# Interface mutations in a minibinder for a phosphate ABC transporter substrate-binding protein

Target, a bacterial phosphate ABC transporter substrate-binding protein: MRPWITNARMYAVTPEVEALWRGLLEHIAADAGVALDYVPHPAPQPLEELWSRGDLGAVFMCGYPIALRLAPVTPIAAPIPHVDWAAHRAVYRSDLIVREDAPYRTLEDTFGGRAGWTVAHSQSGFNAFRRHLLGYRTPRRPALYAEMVENLVTARAVLDSVREGRIDVGPLDAYWHLLIARHAPHLTAGIRVLASTPLTPMPPFVAAAGAPEEMVSRLRASFTGAAGKPWFSKFAEPLSLEGFAEATEASFAPLLEWDREAREAGFERPA

Starting binder, 72 residues: MKLEEIVALFFMFKGKLYLYHEGRIYKKKPQKPHVSNGSFASQLNVADVTDKLSEEDREAIFKQLDKMAKLF

Backbone model:
């Protein structure tokens, strides 16, 4: 009997939040009649290692690497954040954060300074930031920042870099940000959101592309039905979670248009 | 899908993370902030190791990649 694995590292912002995700995934697996084994994959271990496994039952994967087809996966379902800006949809954005005491009022006030990003396959940490900055470029100003700190890897490293004054502005996954502010507010002390990028589809849980179709179908039904189950309520509030919406590969195809637009404009990376 | 149709694909081989891109094999570099030179490989923090692999390993890798491509 081959166990299928699960992991929620992407939104496991503290050990306590990881325990909440593990508990929720256990209920979903039991409800689906599927055996899932939670396998730790602590940051900063590369998520690409996790995504490349052939035994994925349900792990988080950003929509941009799904659209780029960086690993053979089948999307299952994406969380619906319980927050005003999500408006009952499985969407998120990047919060562009600065130090609280910085004099910036608009994103333009940060230009000429220092920015940074996570990894080149990140939707929130790269693609959304690149696309948002693209709208500010002019022929006279093809690069907006004097310094771009690249490959910070994690949202946490972006947060710390802003807090500690190594960069002036950087993107945080807005759902990650919501969870860290709730469960570890000391880490967000001294920073504020200056602007946020447009909404795009949330990272879904994905299975390996070779996973049995019946298993994926059962997991999808259990995720999308979870909000109606009696066991869900204890996870909803602490995870700021309304439920899950179905996700397919097609859900993320529009993110390739952002990539193409940026490349055609000669803006292949945030600058 | 055929392998030549895949732009890039991450994979594990003998416990190490690699990237396939446009007929070449790249190895993941240590995770440190760095200055990007704009290339796709530089953006993904990988280095081309195609010609440093043994012939046996290259053959095994491309056989694995052909199987993975069929999953798309």
């Amino acid at each position: 009997m081959r166990p299928w694995i699960t992991n929620a590292r992407m939104y496991a912002v503290t050990p306590e939040v990881e325990a909440l995700w593990r508990g929720l995934l256990e209920h979903i697996a039991a409800d689906a009649g599927v055996a899932l084994d939670y396998v730790p994959h602590p940051a900063p271990q590369p998520l690409e290692e996790l995504w490349s496994r052939g035994d994925l039952g349900a792990v988080f994967m950003c929509g941009y690497p799904i659209a780029l087809r960086l690993a053979p996966v089948t999307p299952i379902a994406a969380p619906i954040p319980h927050v005003d800006w999500a408006a009952h949809r499985a969407v998120y954005r990047s919060d562009l954060i600065v130090r609280e005491d910085a004099p910036y009022r608009t994103l333009e006030d940060t230009f000429g300074g220092r920015a940074g990003w996570t990894v080149a396959h990140s939707q929130s940490g790269f693609n959304a930031f690149r696309r948002h900055l693209l709208g500010y470029r002019t022929p006279r100003r093809p690069a907006l920042y004097a310094e771009m700190v690249e490959n910070l890897v994690t949202a946490r490293a972006v947060l710390d870099s802003v807090r500690e004054g190594r960069i002036d502005v950087g993107p945080l996954d807005a759902y990650w940000h919501l969870l860290i502010a709730r469960h570890a507010p000391h880490l967000t002390a001294g920073i504020r959101v200056l602007a946020s990028t447009p909404l795009t589809p949330m990272p879904p849980f994905v299975a390996a592309a070779g996973a049995p179709e019946e298993m994926v179908s059962r997991l999808r039904a259990s995720f999308t039905g979870a909000a109606g189950k009696p066991w869900f309520s204890k996870f909803a509030e602490p995870l700021s979670l309304e439920g899950f919406a179905e996700a397919t590969e097609a859900s993320f195809a529009p993110l390739l248009e952002w990539d193409r637009e940026a490349r055609e404009a000669g803006f292949e990376r945030p600058a | 899908m055929k392998l030549e149709e895949i732009v890039a694909l991450f994979f594990m081989f003998k416990g190490k993370l690699y990237l396939y891109h446009e007929g070449r094999i790249y190895k993941k570099k240590p995770q440190k902030p760095h200055v990007s030179n704009g290339s796709f490989a530089s953006q993904l923090n990988v280095a081309d190791v195609t010609d440093k692999l043994s012939e046996e390993d290259r053959e095994a890798i491309f056989k694995q990649l052909d199987k993975m491509a069929k999953l798309f």

The site combined polar side chains, exposed backbone and small nonpolar patches. The binder's strands lay against target Glu48, Glu49 and Leu70, a loop followed target Glu150 to Val153, its first helix reached target His121 and Glu268, and its C-terminus covered target Pro72.

All structures and binding effects described here were computed, not measured. Each mutant was built from and compared with the reference, the best design up to that point. Residues belong to the binder unless labelled as the target's.

## Trp10 and Leu11

With tryptophan in place of Phe10 and leucine in place of Phe11, the modelled interface deteriorated. On the first strand, Trp10 still lay against target Glu48 and Leu70, but its backbone no longer hydrogen-bonded to target Ser52. Position 11 only grazed that serine in either form. The larger ring may have fitted less well, although neither mutation was tested alone.

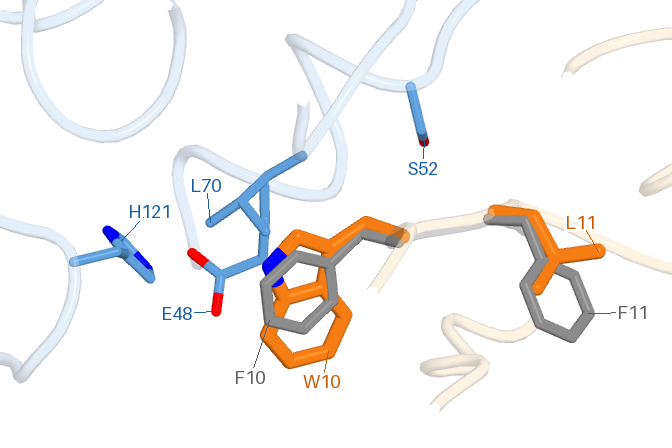
Trp10 and Leu11 (orange) are overlaid on the old side chains (gray), with target Glu48, Ser52, Leu70 and His121 (blue). Here and below, any dashes link polar atoms that lie close in one sampled model; only those that persist from model to model count as bonds in the text.

## Ser43 and Leu72

The mutant with serine in place of Gln43 and leucine in place of Phe72 underperformed in silico. In the first helix, Ser43 lost glutamine's hydrogen bond to the backbone of target Glu268. The terminal Phe72 had covered target Arg69, Ala71 and Pro72, whereas leucine reached only the proline. Both replacements were plausibly too small.

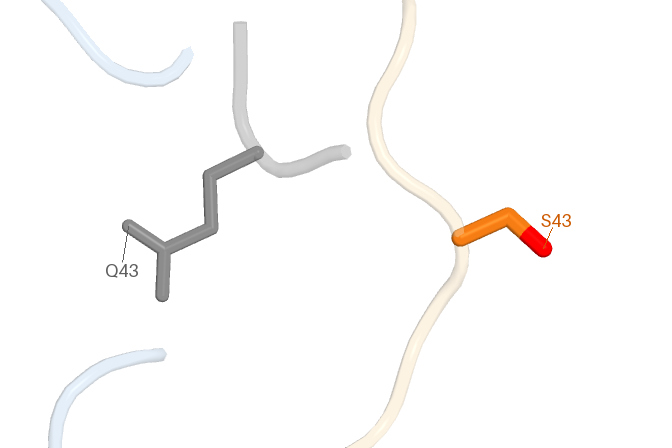
Serine in place of Gln43 is shown with the old binder superimposed on the new pose.

## Glu1 and Leu11

Glutamate in place of Met1 and leucine in place of Phe11 gave worse predicted binding. The N-terminal methionine had brushed target Arg69, but glutamate found no stable partner despite its complementary charge. Leu11 stayed peripheral, while neighbouring Phe10 lost its hydrogen bond to target Ser52. Both Leu11 mutants lacked this bond, hinting that leucine disturbed the strand.

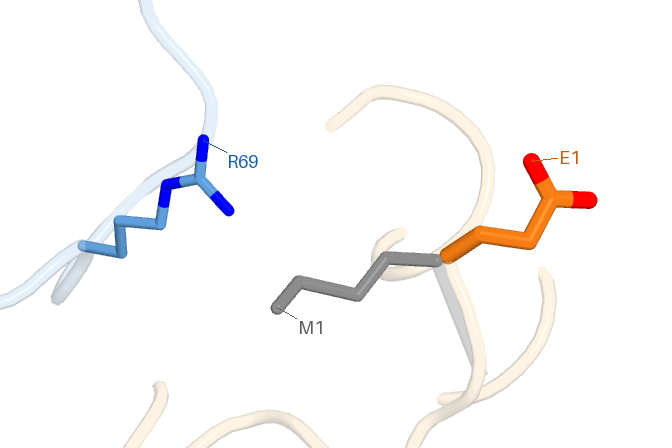
Glutamate in place of Met1 is shown with target Arg69.

## Asn31 and Glu32

Asparagine in place of Gln31 and glutamate in place of Lys32 improved the modelled interface, and this mutant became the reference. In the loop, Gln31 had rested against target Pro46 and Val153. The shorter asparagine kept the valine contact and hydrogen-bonded to the backbone of target Pro44, while position 32 remained marginal. The new bond may have outweighed the loss of Lys28's salt bridge to target Glu48, although the charge reversal could also have contributed.

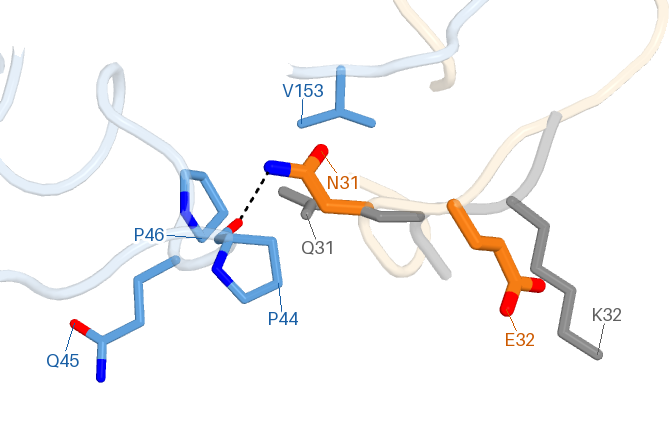
Asn31 and Glu32 are shown with target Pro44, Gln45, Pro46 and Val153.

## Ile35 and Trp44

With isoleucine in place of Val35 and tryptophan in place of Leu44, the mutant was predicted to bind far better, and both mutations were carried forward. Leu44, in the first helix, had contacted target Ala120 and His121; the broad indole also reached target Leu70. In the loop, Val35 had only skimmed target Glu150, whereas Ile35 packed against target Glu147. Ser36 gained a backbone hydrogen bond with target Met148, and Gln43 met target Trp117. Fuller packing and a better-seated loop may both have helped.

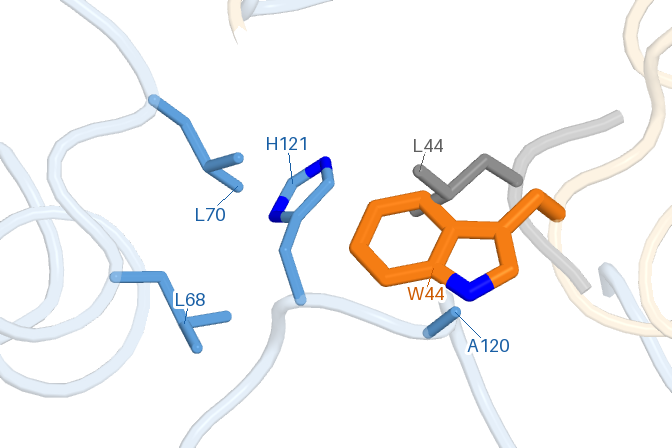
Tryptophan in place of Leu44 is shown with target Leu68, Leu70, Ala120 and His121.

## Arg12 and Ser44

Arginine in place of Met12 and serine in place of Trp44 made the modelled interface deteriorate sharply. Met12, on the first strand, had lain against target Glu49, and Trp44 had spanned target Leu70, Ala120 and His121. The mutant could not be placed reliably, so its contacts were unknown. Exchanging the indole for a small polar group was a likely, though not isolated, cause.

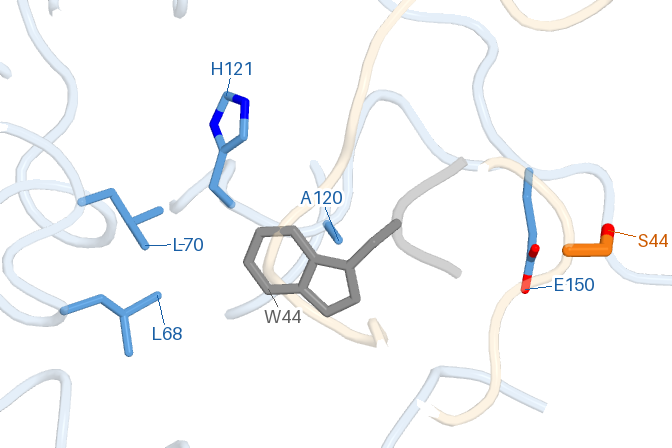
Serine in place of Trp44 is superimposed on the reference pose, with target Leu70, Ala120 and His121.

## Gln11 and Val17

The mutant carrying glutamine in place of Phe11 and valine in place of Leu17 was predicted to bind worse. On the second strand, Leu17 had touched target Pro46, Glu48 and Glu49, but the shorter valine kept only the last. Gln11 remained at the fringe, near target Ser52. Lys28 regained its salt bridge, apparently without compensating for the lost packing.

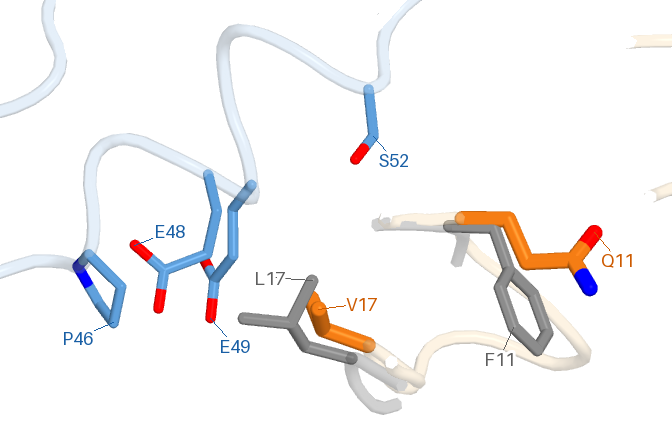
Val17 and Gln11 are shown with target Pro46, Glu48, Glu49 and Ser52.

## Arg28 and Val71

Arginine in place of Lys28 and valine in place of Leu71 left predicted binding about the same, and neither was kept. On the third strand, Arg28 formed a salt bridge with target Glu48, which lysine had only grazed in the reference. In the second helix, position 71 exchanged target Pro72 for target Ala209, and Met1 lost its contact with target Arg69. These changes may have been minor or cancelled out.

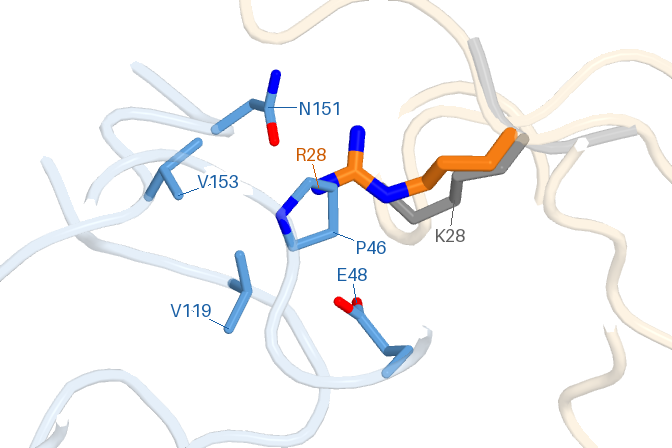
Arginine in place of Lys28 is shown with target Pro46, Glu48 and Asn151.

## Trp9 and Arg12

With tryptophan in place of Leu9 and arginine in place of Met12, the binder underperformed in silico. On the first strand, Trp9 skirted target Arg69 to Pro72 as loosely as leucine had. Arg12 replaced methionine's packing against target Glu49 with hydrogen bonds to that residue's backbone and to target Ser52. Phe10, Leu17 and Ser36 each lost a packing contact, perhaps costing more than the polar gains repaid.

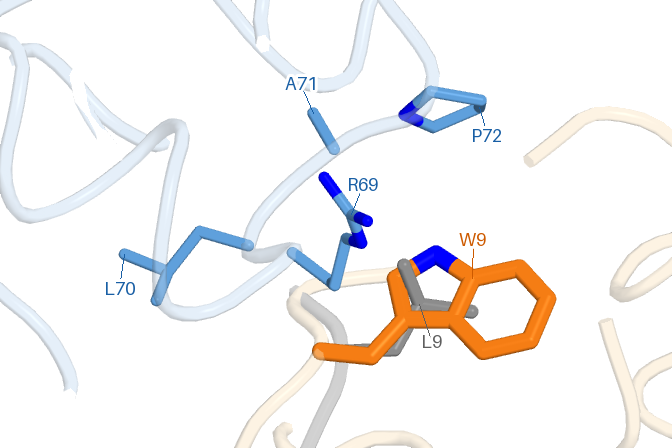
Tryptophan in place of Leu9 is shown with target Arg69, Leu70, Ala71 and Pro72.

## Leu44 and Met72

Leucine in place of Trp44 and methionine in place of Phe72 gave far worse predicted binding. Leu44 lost target Leu70 and scarcely reached target Ala120 and His121, while Ile35 and Ser36 also lost packing. Met72 gained a backbone hydrogen bond to target Arg69 but gave up target Ala71. The result again suggested that position 44 needed bulk, though Met72 may have shared responsibility.

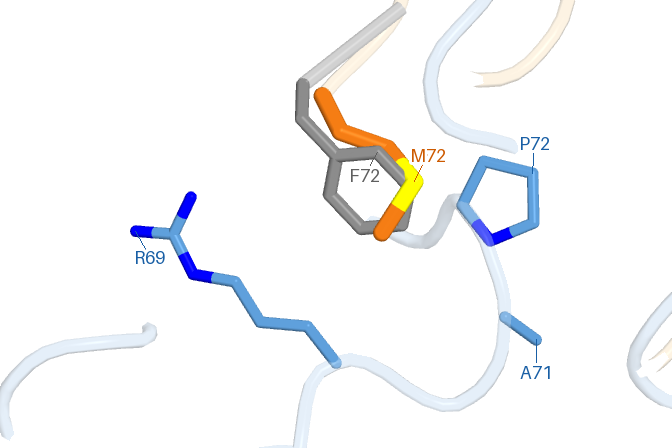
Methionine in place of Phe72 is shown with target Arg69, Ala71 and Pro72.

## Glu10 and Met43

The mutant with glutamate in place of Phe10 and methionine in place of Gln43 underperformed by a wide margin in silico. Glu10 kept the backbone hydrogen bond with target Leu70, but lost target His121 and brought a negative charge close to target Glu48. Met43 packed more broadly than glutamine but gave up the hydrogen bond to target Arg69's distant counterpart, target Arg269. Charge repulsion and the missing bond were both plausible causes.

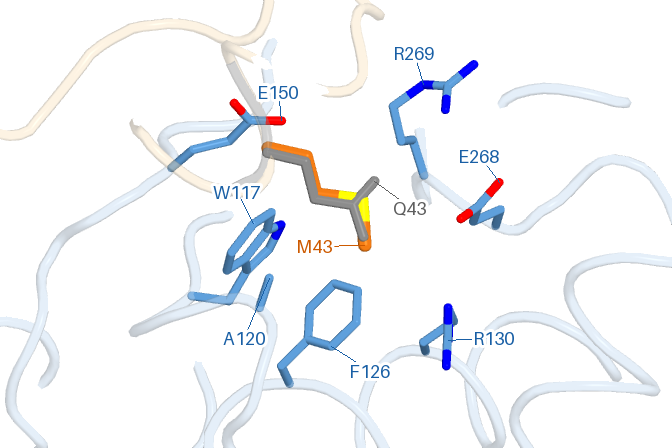
Methionine in place of Gln43 is shown with target Trp117, Phe126, Glu268 and Arg269.

## Lys32 and Phe44

With lysine in place of Glu32 and phenylalanine in place of Trp44, the modelled interface deteriorated. The backbone at position 32 kept its hydrogen bond to target Asn151. Phe44 retained target Ala120 but lost target Leu70 and His121, suggesting that a single aromatic ring could not span the patch.

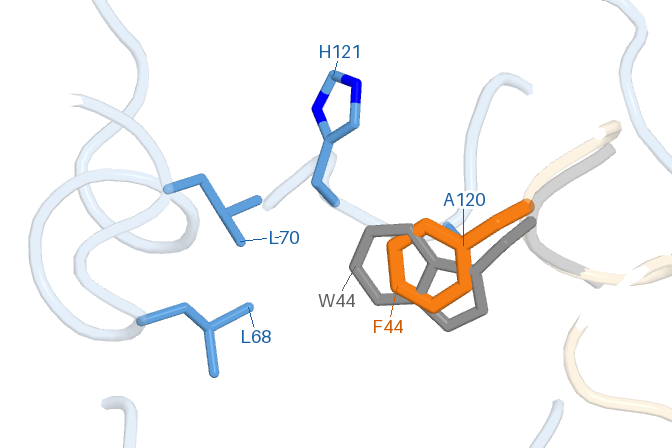
Phenylalanine in place of Trp44 is shown with target Leu68, Leu70, Ala120 and His121.

## Trp8 and Tyr38

Tryptophan in place of Ala8 and tyrosine in place of Gly38 made little difference in silico, so the reference stood. On the first strand, Trp8 packed against target Leu68 and Leu70, which alanine had hardly reached. In the loop, Tyr38 met target Met148 and Ala271 but lost glycine's backbone hydrogen bond to target Arg269. Losses at Met1, His34 and Gln43 may also have offset the added packing.

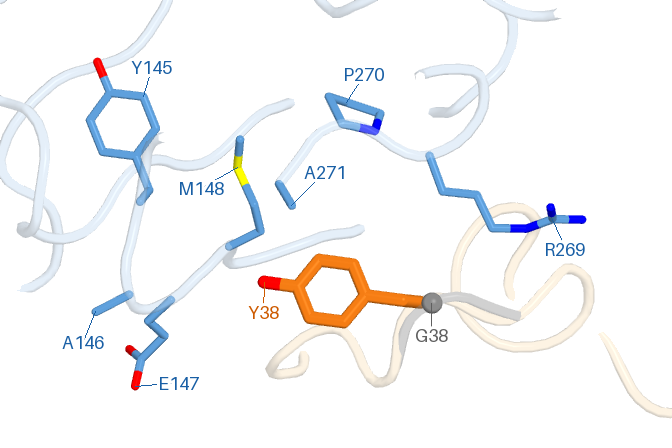
Tyrosine in place of Gly38 is shown with target Met148, Arg269 and Ala271.

## Phe68 and Thr71

The binder with phenylalanine in place of Met68 and threonine in place of Leu71 was predicted to bind worse. Both original second-helix residues had packed against target Pro72. Phe68 made no lasting contact, and Thr71 only brushed target Pro72 and Ala209. The rigid ring and the smaller, polar threonine probably left the proline less well covered.

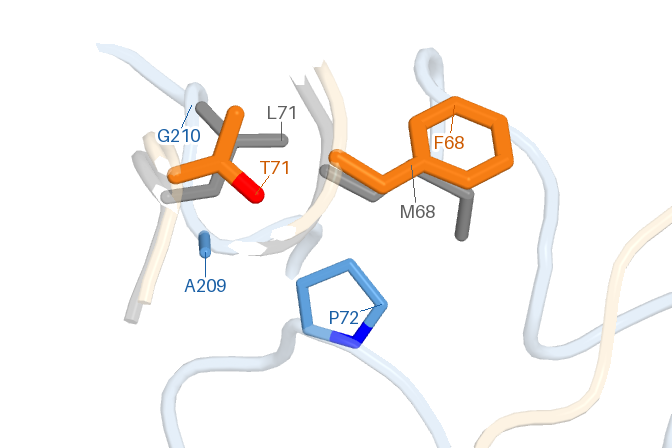
Phe68 and Thr71 are shown with target Pro72, Ala209 and Gly210.

## Final design and target preferences

The best design carried Asn31, Glu32, Ile35 and Trp44. It had a confidently modelled interface and was predicted to bind far better than the starting binder.

Final sequence: MKLEEIVALFFMFKGKLYLYHEGRIYKKKPNEPHISNGSFASQWNVADVTDKLSEEDREAIFKQLDKMAKLF

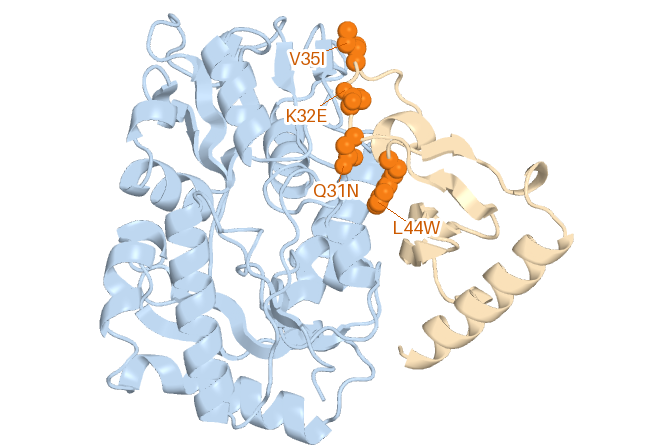
The final complex is shown with the target in pale blue, the binder in pale orange and the mutated side chains as orange spheres.

The predictions most consistently favored tryptophan at position 44, bridging target Leu70, Ala120 and His121. They also favored nonpolar packing from Phe10, Met12 and Leu17 around target Glu48 and Glu49, and from Met68, Leu71 and Phe72 around target Pro72. The preferred design used amides at positions 31 and 43 to hydrogen-bond to target Pro44 and Arg269. Its loop packed Ile35 against target Glu147 and paired the His34 and Ser36 backbones with target Glu150 and Met148.

The predictions disfavored smaller residues at positions 17, 44 and 72, negative charge beside target Glu48, and replacement of Phe11 or Gln43. Mutants adding bulk at positions 8, 9 or 38, or arginine at 28, brought no predicted gain. Because mutations came in pairs, each preference at a single position remains an inference.